The target is a lasso peptide biosynthesis PqqD family chaperone from Paenibacillus.

Target sequence: MIAALTLDSCVRQGEEHLASDIEGEKVLLHTGTYAYYNLGDIGGDIWSRLEGAATVRQVVDALMIDYAVERPECERRVLDFLEQLREQGLIRVEA

Starting nanobody, numbered sequentially along the chain: QVQLVESGGSLVQPGGSLRLSCAASGRTFSINSMGWFRQAPGKEREFVAAIRLSGGSTNYADSAKGRFTLSRDNTKNTVYLQMNSLKPDDTAVYYCAASKATLLNQFEEAYSYWGQGTQVTVSS

The two are predicted to dock like this:
Amino acid sequence: MIAALTLDSCVRQGEEHLASDIEGEKVLLHTGTYAYYNLGDIGGDIWSRLEGAATVRQVVDALMIDYAVERPECERRVLDFLEQLREQGLIRVEA
Amino acid sequence: QVQLVESGGSLVQPGGSLRLSCAASGRTFSINSMGWFRQAPGKEREFVAAIRLSGGSTNYADSAKGRFTLSRDNTKNTVYLQMNSLKPDDTAVYYCAASKATLLNQFEEAYSYWGQGTQVTVSS
Repeated sequence: MIAALTLDSCVRQGEEHLASDIEGEKVLLHTGTYAYYNLGDIGGDIWSRLEGAATVRQVVDALMIDYAVERPECERRVLDFLEQLREQGLIRVEA
Repeated sequence: QVQLVESGGSLVQPGGSLRLSCAASGRTFSINSMGWFRQAPGKEREFVAAIRLSGGSTNYADSAKGRFTLSRDNTKNTVYLQMNSLKPDDTAVYYCAASKATLLNQFEEAYSYWGQGTQVTVSS
């Protein structure tokens, strides 16, 4: 059983993907499952911040600059999205 | 361009049930997910639920889990929000939203198309 992500979890993009920018939209292919993803604008923004390792807290901090949202709500929404990425095998947790 | 039209909002008693519908028209091939947000008077708009149009996976806010069920009609570009065990706190304008994204984001900024809203009132 995999522990839930926390604000101190450090995550980064996994290696099993091909990425393409199509007219400003991030589209991914998972090379192991062959699933396609359109991440949309905010999903693509979050994804791009994981090209290097980042804590969940760092991702939240960055989004708070660009989006008018209360911090506890931003934390919940970022954690939810990152859990979806992990479930799809698109990100990994760094030790 | 995609247009979203909600229906089904009504006055109901606490403990009651209500089903909301949202029909999408226009360039519907460009959307991959649809969902529902709600806004109570004096509060920020909040995420309720979303569904991926291909495959039907869902994401629910904690306030909706166990009480609300989101589904879709494959033939009509329509999603349904079945709301059970309604409470006064569920009183809000419910907005349908649609996104090109395949993952089910809780940020309202992830959604490019919005309906006009339908009022749900749960009166004690």

All structures here are computed, and every effect comes from comparing predicted interfaces, not from measurement.

Q: What happens when the nanobody receives I31V in CDR1 and R52N in CDR2?

A: Predicted affinity is higher, and this mutant becomes the working design. Position 31 makes no lasting contact with the target as either isoleucine or valine. The binder's Arg52 only grazes target Tyr36, and the shorter, neutral asparagine loses even that. The contacts do not explain the gain, and neither replacement can take the credit alone.

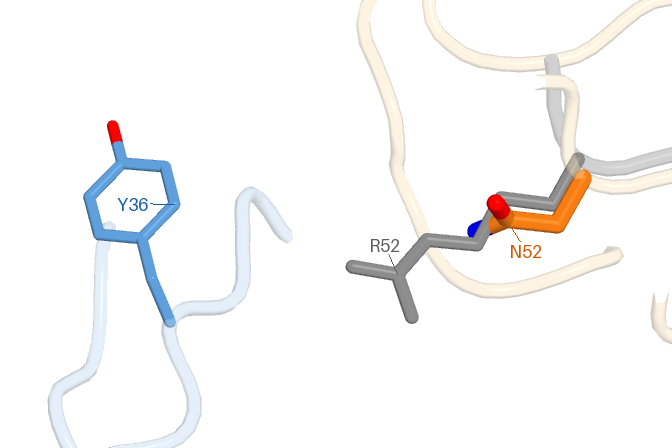
R52N near target Tyr36, with the old side chain in gray, the new one in orange and the target in blue. Dashes in these pictures mark polar contacts in a single prediction; only those that persist from model to model count as bonds in the text.

Q: How does the design respond to K100H and L103I, both in CDR3?

A: The pair is predicted to be neutral, so the working design stays as it is. The binder's Lys100 rests against target Glu25, and histidine keeps that contact while adding a hydrogen bond. Binder Leu103 sits among target Tyr37, Phe81 and Leu85. Isoleucine holds on to the aromatic rings but trades Leu85 for Leu39 and Gln84. Either both replacements matter little, or their effects cancel.

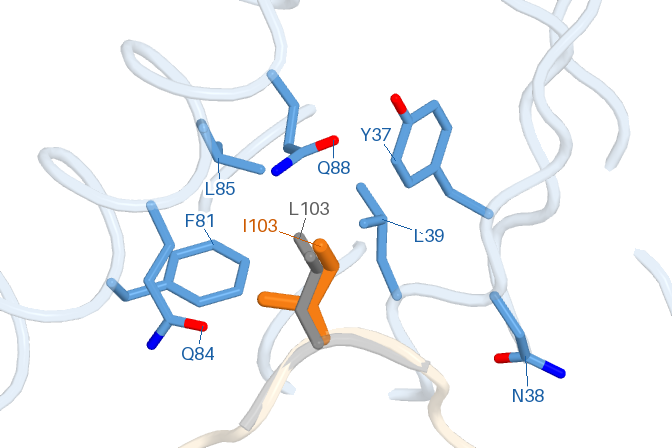
L103I among target Tyr37, Leu39, Phe81, Gln84 and Leu85.

Q: What does L103I do by itself?

A: Predicted affinity is lower, and the replacement is dropped. The contacts shift as before, away from target Leu85 and toward Leu39 and Gln84. Isoleucine is as hydrophobic as leucine but branches closer to the backbone, a shape that seems to suit this patch less well. The result also suggests that K100H was offsetting a loss in the previous mutant.

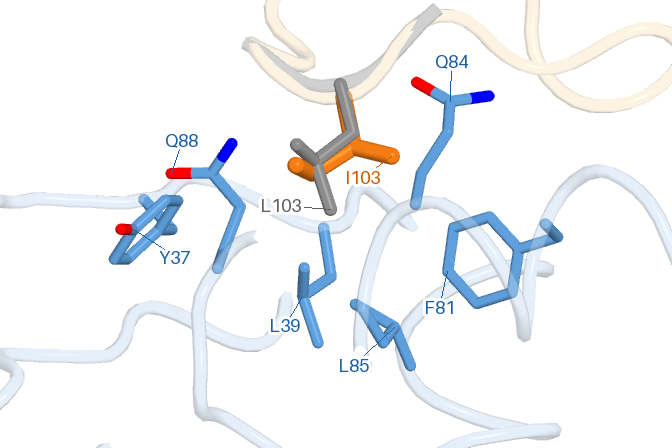
L103I on its own, beside target Tyr37, Leu39, Phe81, Gln84 and Leu85.

Q: What about A101Y with L104T, also in CDR3?

A: This mutant is computed to be strongly unfavorable and is set aside. In the working design, the binder's Ala101 brushes target Asn38, Leu39 and Gly40, while the backbone of Leu104 hydrogen bonds to target Gln84. The mutant cannot be placed reliably on the target, so its contacts are unknown. A tyrosine ring may be too large to lie beside that strand, but the two replacements cannot be separated here.

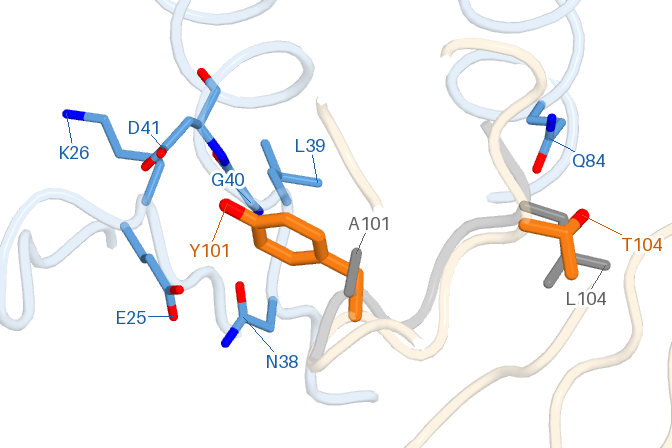
A101Y and L104T laid onto the earlier pose, near target Asn38, Leu39, Gly40 and Gln84.

Q: How do L104I and Q106Y fare together?

A: Predicted affinity is much lower, and neither is kept. The binder's Gln106 lies against Arg77 and Asp80 on a target helix, a charged surface that should suit a flexible, polar side chain. Tyrosine puts a rigid ring there, while isoleucine adds branching beside the backbone that bonds to target Gln84. Either could upset the loop, and no dependable pose emerges to tell us which.

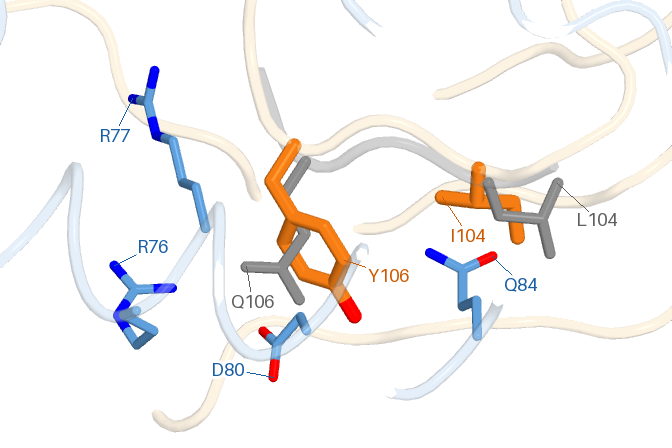
Q106Y and L104I beside target Arg76, Arg77, Asp80 and Gln84.

Q: What is the effect of N59S in CDR2?

A: It is predicted to be deleterious, so Asn59 stays. Both asparagine and serine at this binder position hydrogen bond to target Asp80. The shorter serine may make that bond with different geometry, but the contacts alone do not account for the loss.

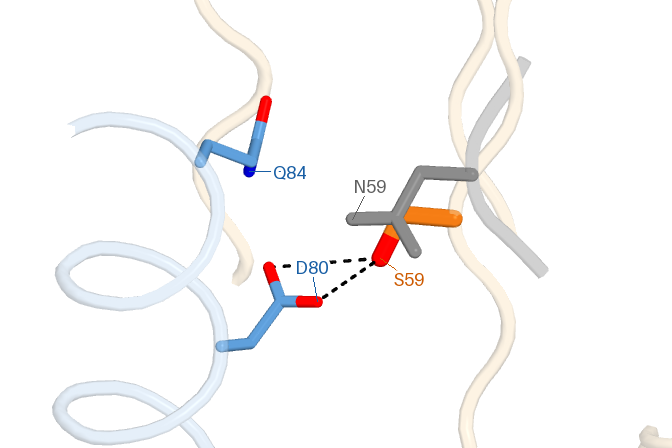
N59S near target Asp80 and Gln84.

Q: What follows from combining A101S and F107H in CDR3?

A: The combination is predicted to be highly deleterious and is discarded. The binder's Phe107 nestles among target Ile42, Cys74, Arg77 and Val78, a largely nonpolar site formed by helices. Histidine is smaller and more polar, so it plausibly fills that site poorly. Serine also adds a hydroxyl at binder position 101, beside the target strand. With the mutant's binding mode uncertain, either could contribute.

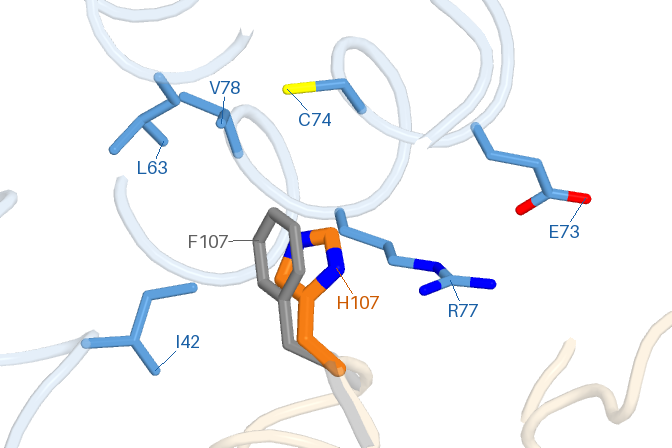
F107H laid onto the earlier pose, among target Ile42, Leu63, Cys74, Arg77 and Val78.

Q: And T102V paired with F107W?

A: Predicted affinity falls sharply, leaving the working design unchanged. The binder's Thr102 pairs backbone to backbone with target Asn38 and makes a further hydrogen bond to that residue's main chain. Valine has a similar shape but no hydroxyl. Tryptophan, meanwhile, asks the site around target Ile42 and Val78 to accept a larger ring. Both are plausible liabilities, and there is no trustworthy pose to distinguish them.

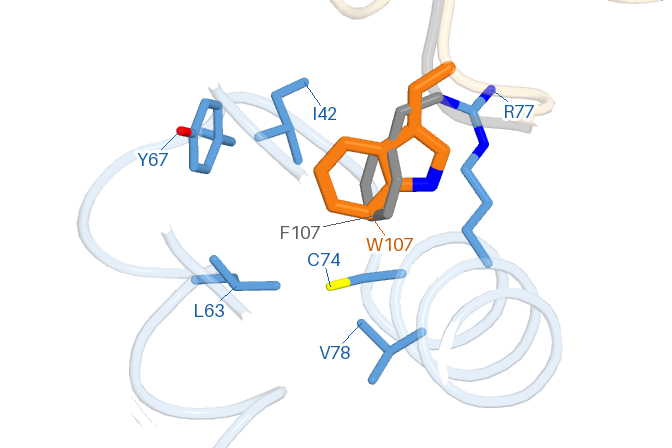
F107W among target Ile42, Leu63, Tyr67, Cys74, Arg77 and Val78.

Q: What does A110V do, further along CDR3?

A: It is computed to be very unfavorable and is not carried forward. The binder's Ala110 makes only glancing contact with target Ile42, yet with valine the complex no longer settles into a credible arrangement. The extra bulk may crowd the target or disturb the loop's own fold. A light contact does not necessarily mean spare room.

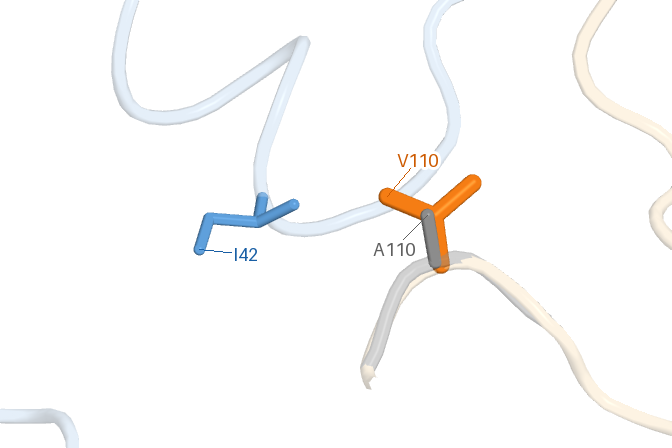
A110V next to target Ile42.

Q: What if F107V is combined with A110I?

A: Predicted affinity is far lower, and both are left behind. Valine removes the binder's aromatic ring from the site at target Ile42, Cys74, Arg77 and Val78, while isoleucine adds bulk next to Ile42. The mutant has no well-defined pose, so there is no sign that one compensates for the other. Given the A110V result, the larger residue at binder position 110 might be enough to explain the loss.

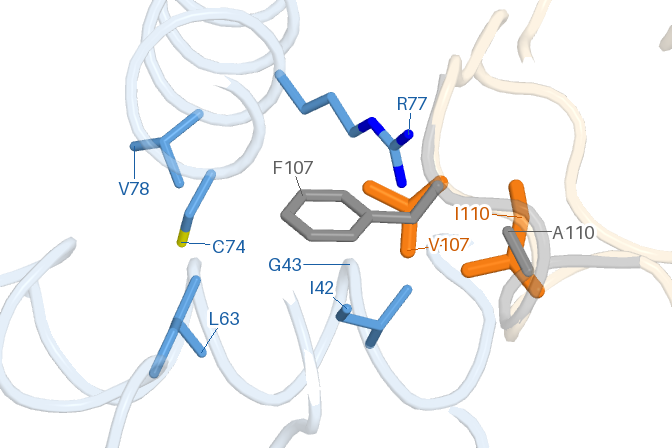
F107V and A110I laid onto the earlier pose, near target Ile42, Cys74, Arg77 and Val78.

Q: How does the single replacement A101M perform?

A: It is predicted to be strongly deleterious, and alanine remains. Methionine does make fuller contact with target Leu39, where alanine only skims Asn38, Leu39 and Gly40. That contact may come at the cost of crowding the binder's loop, right beside the backbone pairing at Thr102. More contact does not always make a better interface.

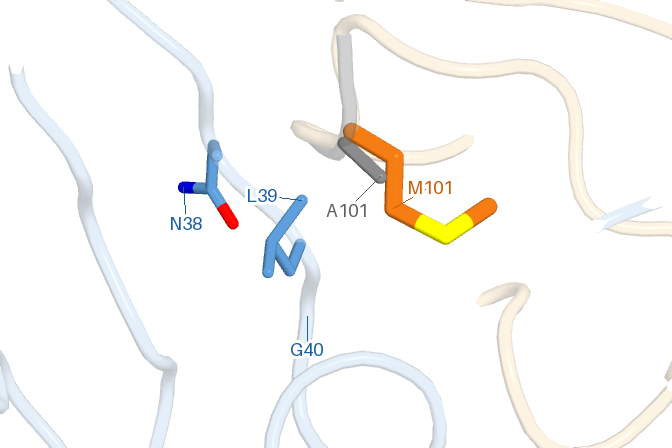
A101M against target Asn38, Leu39 and Gly40.

Q: What happens when K100H is paired with L104T?

A: The pair is computed to be favorable, and this mutant becomes the working design. The binder's His100 keeps lysine's contact with target Glu25 and adds a hydrogen bond. Thr104 retains the backbone bond to target Gln84 and gains another, presumably through its hydroxyl. Binder Thr102 also now lies snugly against target Asn38.

Both new side chains offer polar groups to polar partners, though their individual shares are unknown. Since threonine is tolerated here, A101Y becomes the likelier cause of the earlier loss with A101Y and L104T.

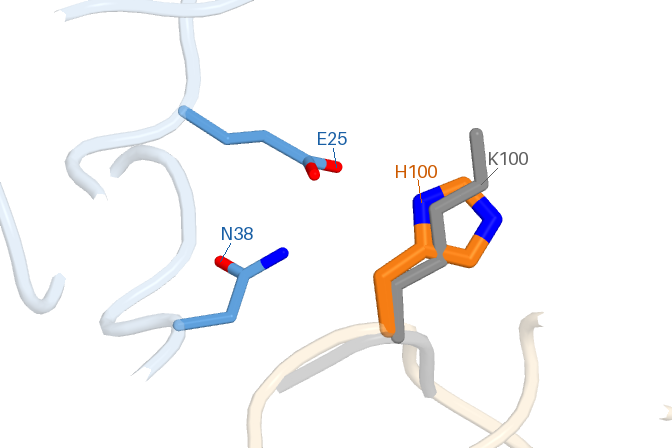
K100H beside target Glu25 and Asn38.

Q: What does T102V do alone on this background?

A: Predicted affinity is much lower, so Thr102 is retained. This binder threonine lies against target Tyr37 and Asn38 and hydrogen bonds to the Asn38 backbone. With valine, the pose becomes unreliable. Because the replacement essentially swaps a hydroxyl for a methyl group, the hydroxyl probably helps fasten CDR3 to the target strand.

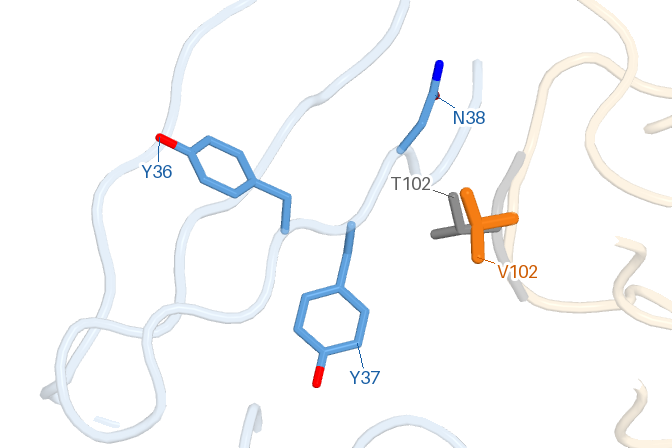
T102V alongside target Tyr36, Tyr37 and Asn38.

Q: How does N59S behave now that His100 and Thr104 are present?

A: This time it is predicted to be neutral, and the working design keeps Asn59. The hydrogen bond to target Asp80 again survives. The contacts do not reveal why the earlier penalty disappears, but serine offers no advantage on either background.

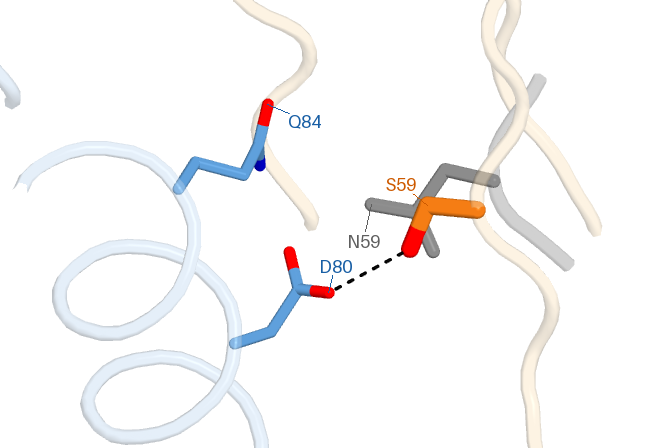
N59S on the new background, near target Asp80 and Gln84.

Q: What comes of N52T in CDR2?

A: It is predicted to be beneficial and joins the working design. Neither asparagine nor threonine at this binder position makes persistent contact with the target. The effect may be indirect, perhaps through the shape of CDR2, but the contacts give no explanation.

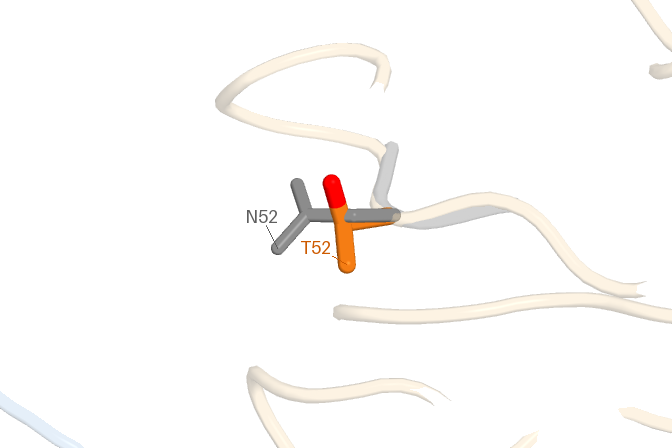
N52T, with no target residue close enough to be drawn.

Q: What is the result of T104Y?

A: The replacement is computed to be highly unfavorable, and threonine stays. Tyrosine preserves the binder's backbone bond to target Gln84 and leans against that residue, but it loses threonine's additional hydrogen bond. Leucine lacked that bond too and was tolerated, so the bulk of the ring probably contributes.

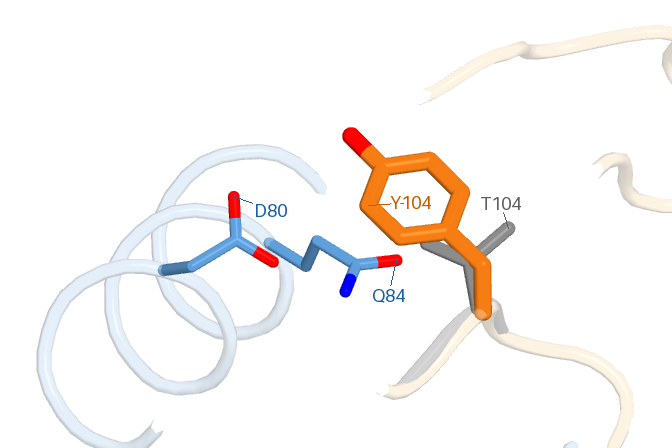
T104Y near target Asp80 and Gln84.

Q: How does L103I fare alongside T104N?

A: Predicted affinity drops steeply, and the working design stands. The binder's Leu103 now sits against target Tyr37, Phe81 and Gln88, with Thr104 bonded to target Gln84. The mutant yields no convincing pose. Isoleucine was already unfavorable alone, and asparagine, though polar, may not reproduce threonine's geometry. How the loss divides between them is unclear.

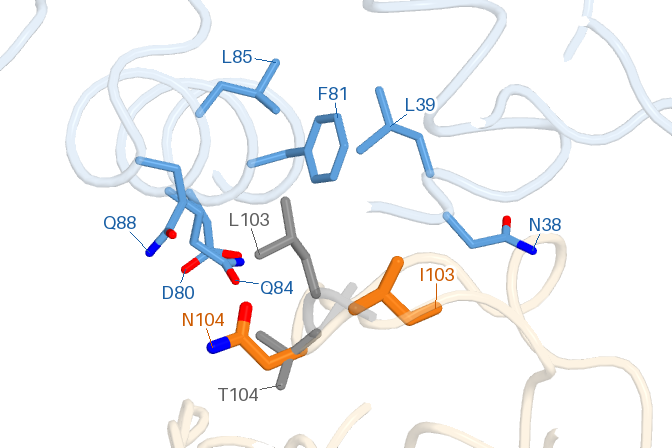
L103I and T104N laid onto the earlier pose, near target Leu39, Phe81, Gln84, Leu85 and Gln88.

Q: What about A101H together with Q106D?

A: This mutant is predicted to be severely deleterious and is not adopted. Histidine puts a ring where the binder's Ala101 sits close to target Asn38, Leu39 and Gly40. Aspartate shortens the side chain that lay against target Arg77 and Asp80, and its negative charge could repel Asp80 even while attracting Arg77. The pose is too uncertain to confirm either explanation.

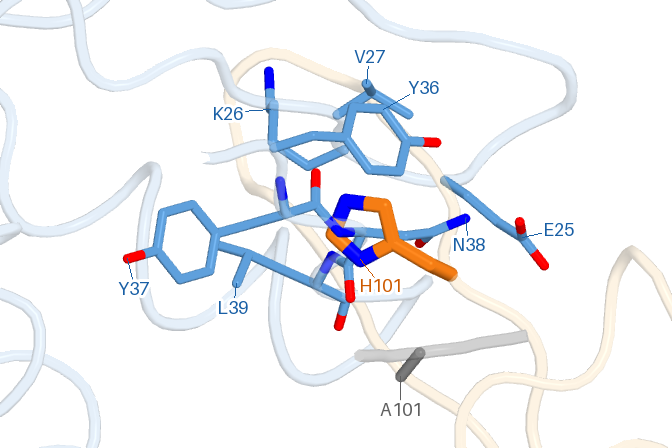
A101H laid onto the earlier pose, near target Glu25, Tyr37, Asn38 and Leu39.

The best design overall is the one reached with N52T. Relative to the start it carries I31V, R52T, K100H and L104T, with much higher predicted affinity and a confidently modelled interface.

Final sequence: QVQLVESGGSLVQPGGSLRLSCAASGRTFSVNSMGWFRQAPGKEREFVAAITLSGGSTNYADSAKGRFTLSRDNTKNTVYLQMNSLKPDDTAVYYCAASHATLTNQFEEAYSYWGQGTQVTVSS

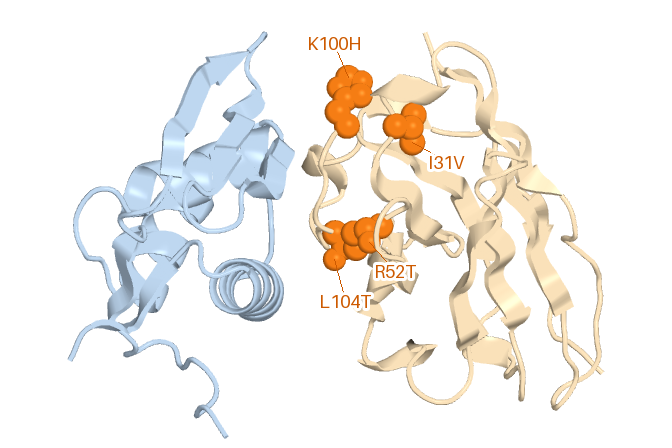
The final complex, with the target in pale blue, the binder in pale orange and the side chains that differ from the start as orange spheres.

For this target, the predictions favor an interface carried mainly by CDR3, with hydrophobic side chains at positions 103 and 107. The binder's Leu103 covers target Tyr37 and Phe81, and suits them better than isoleucine. Phe107 fills the site at target Ile42, Cys74, Arg77 and Val78. Every mutant that changed it did poorly, although each also carried another replacement.

Around these, the predictions favor well-placed polar groups. The binder's Thr102 appears to need its hydroxyl at the backbone of target Asn38. His100 and Thr104, beneficial as a pair, hydrogen bond to target Glu25 and Gln84. Binder Gln106 lies on target Arg77 and Asp80, Glu109 rests on target Tyr67, and Asn59 reaches from CDR2 to target Asp80. Threonine is preferred at binder position 52, despite making no steady contact.

The main thing the predictions advise against is added bulk in CDR3. Keep alanine at binder positions 101 and 110, even though they hardly meet the target, and avoid a large ring such as tyrosine at 104.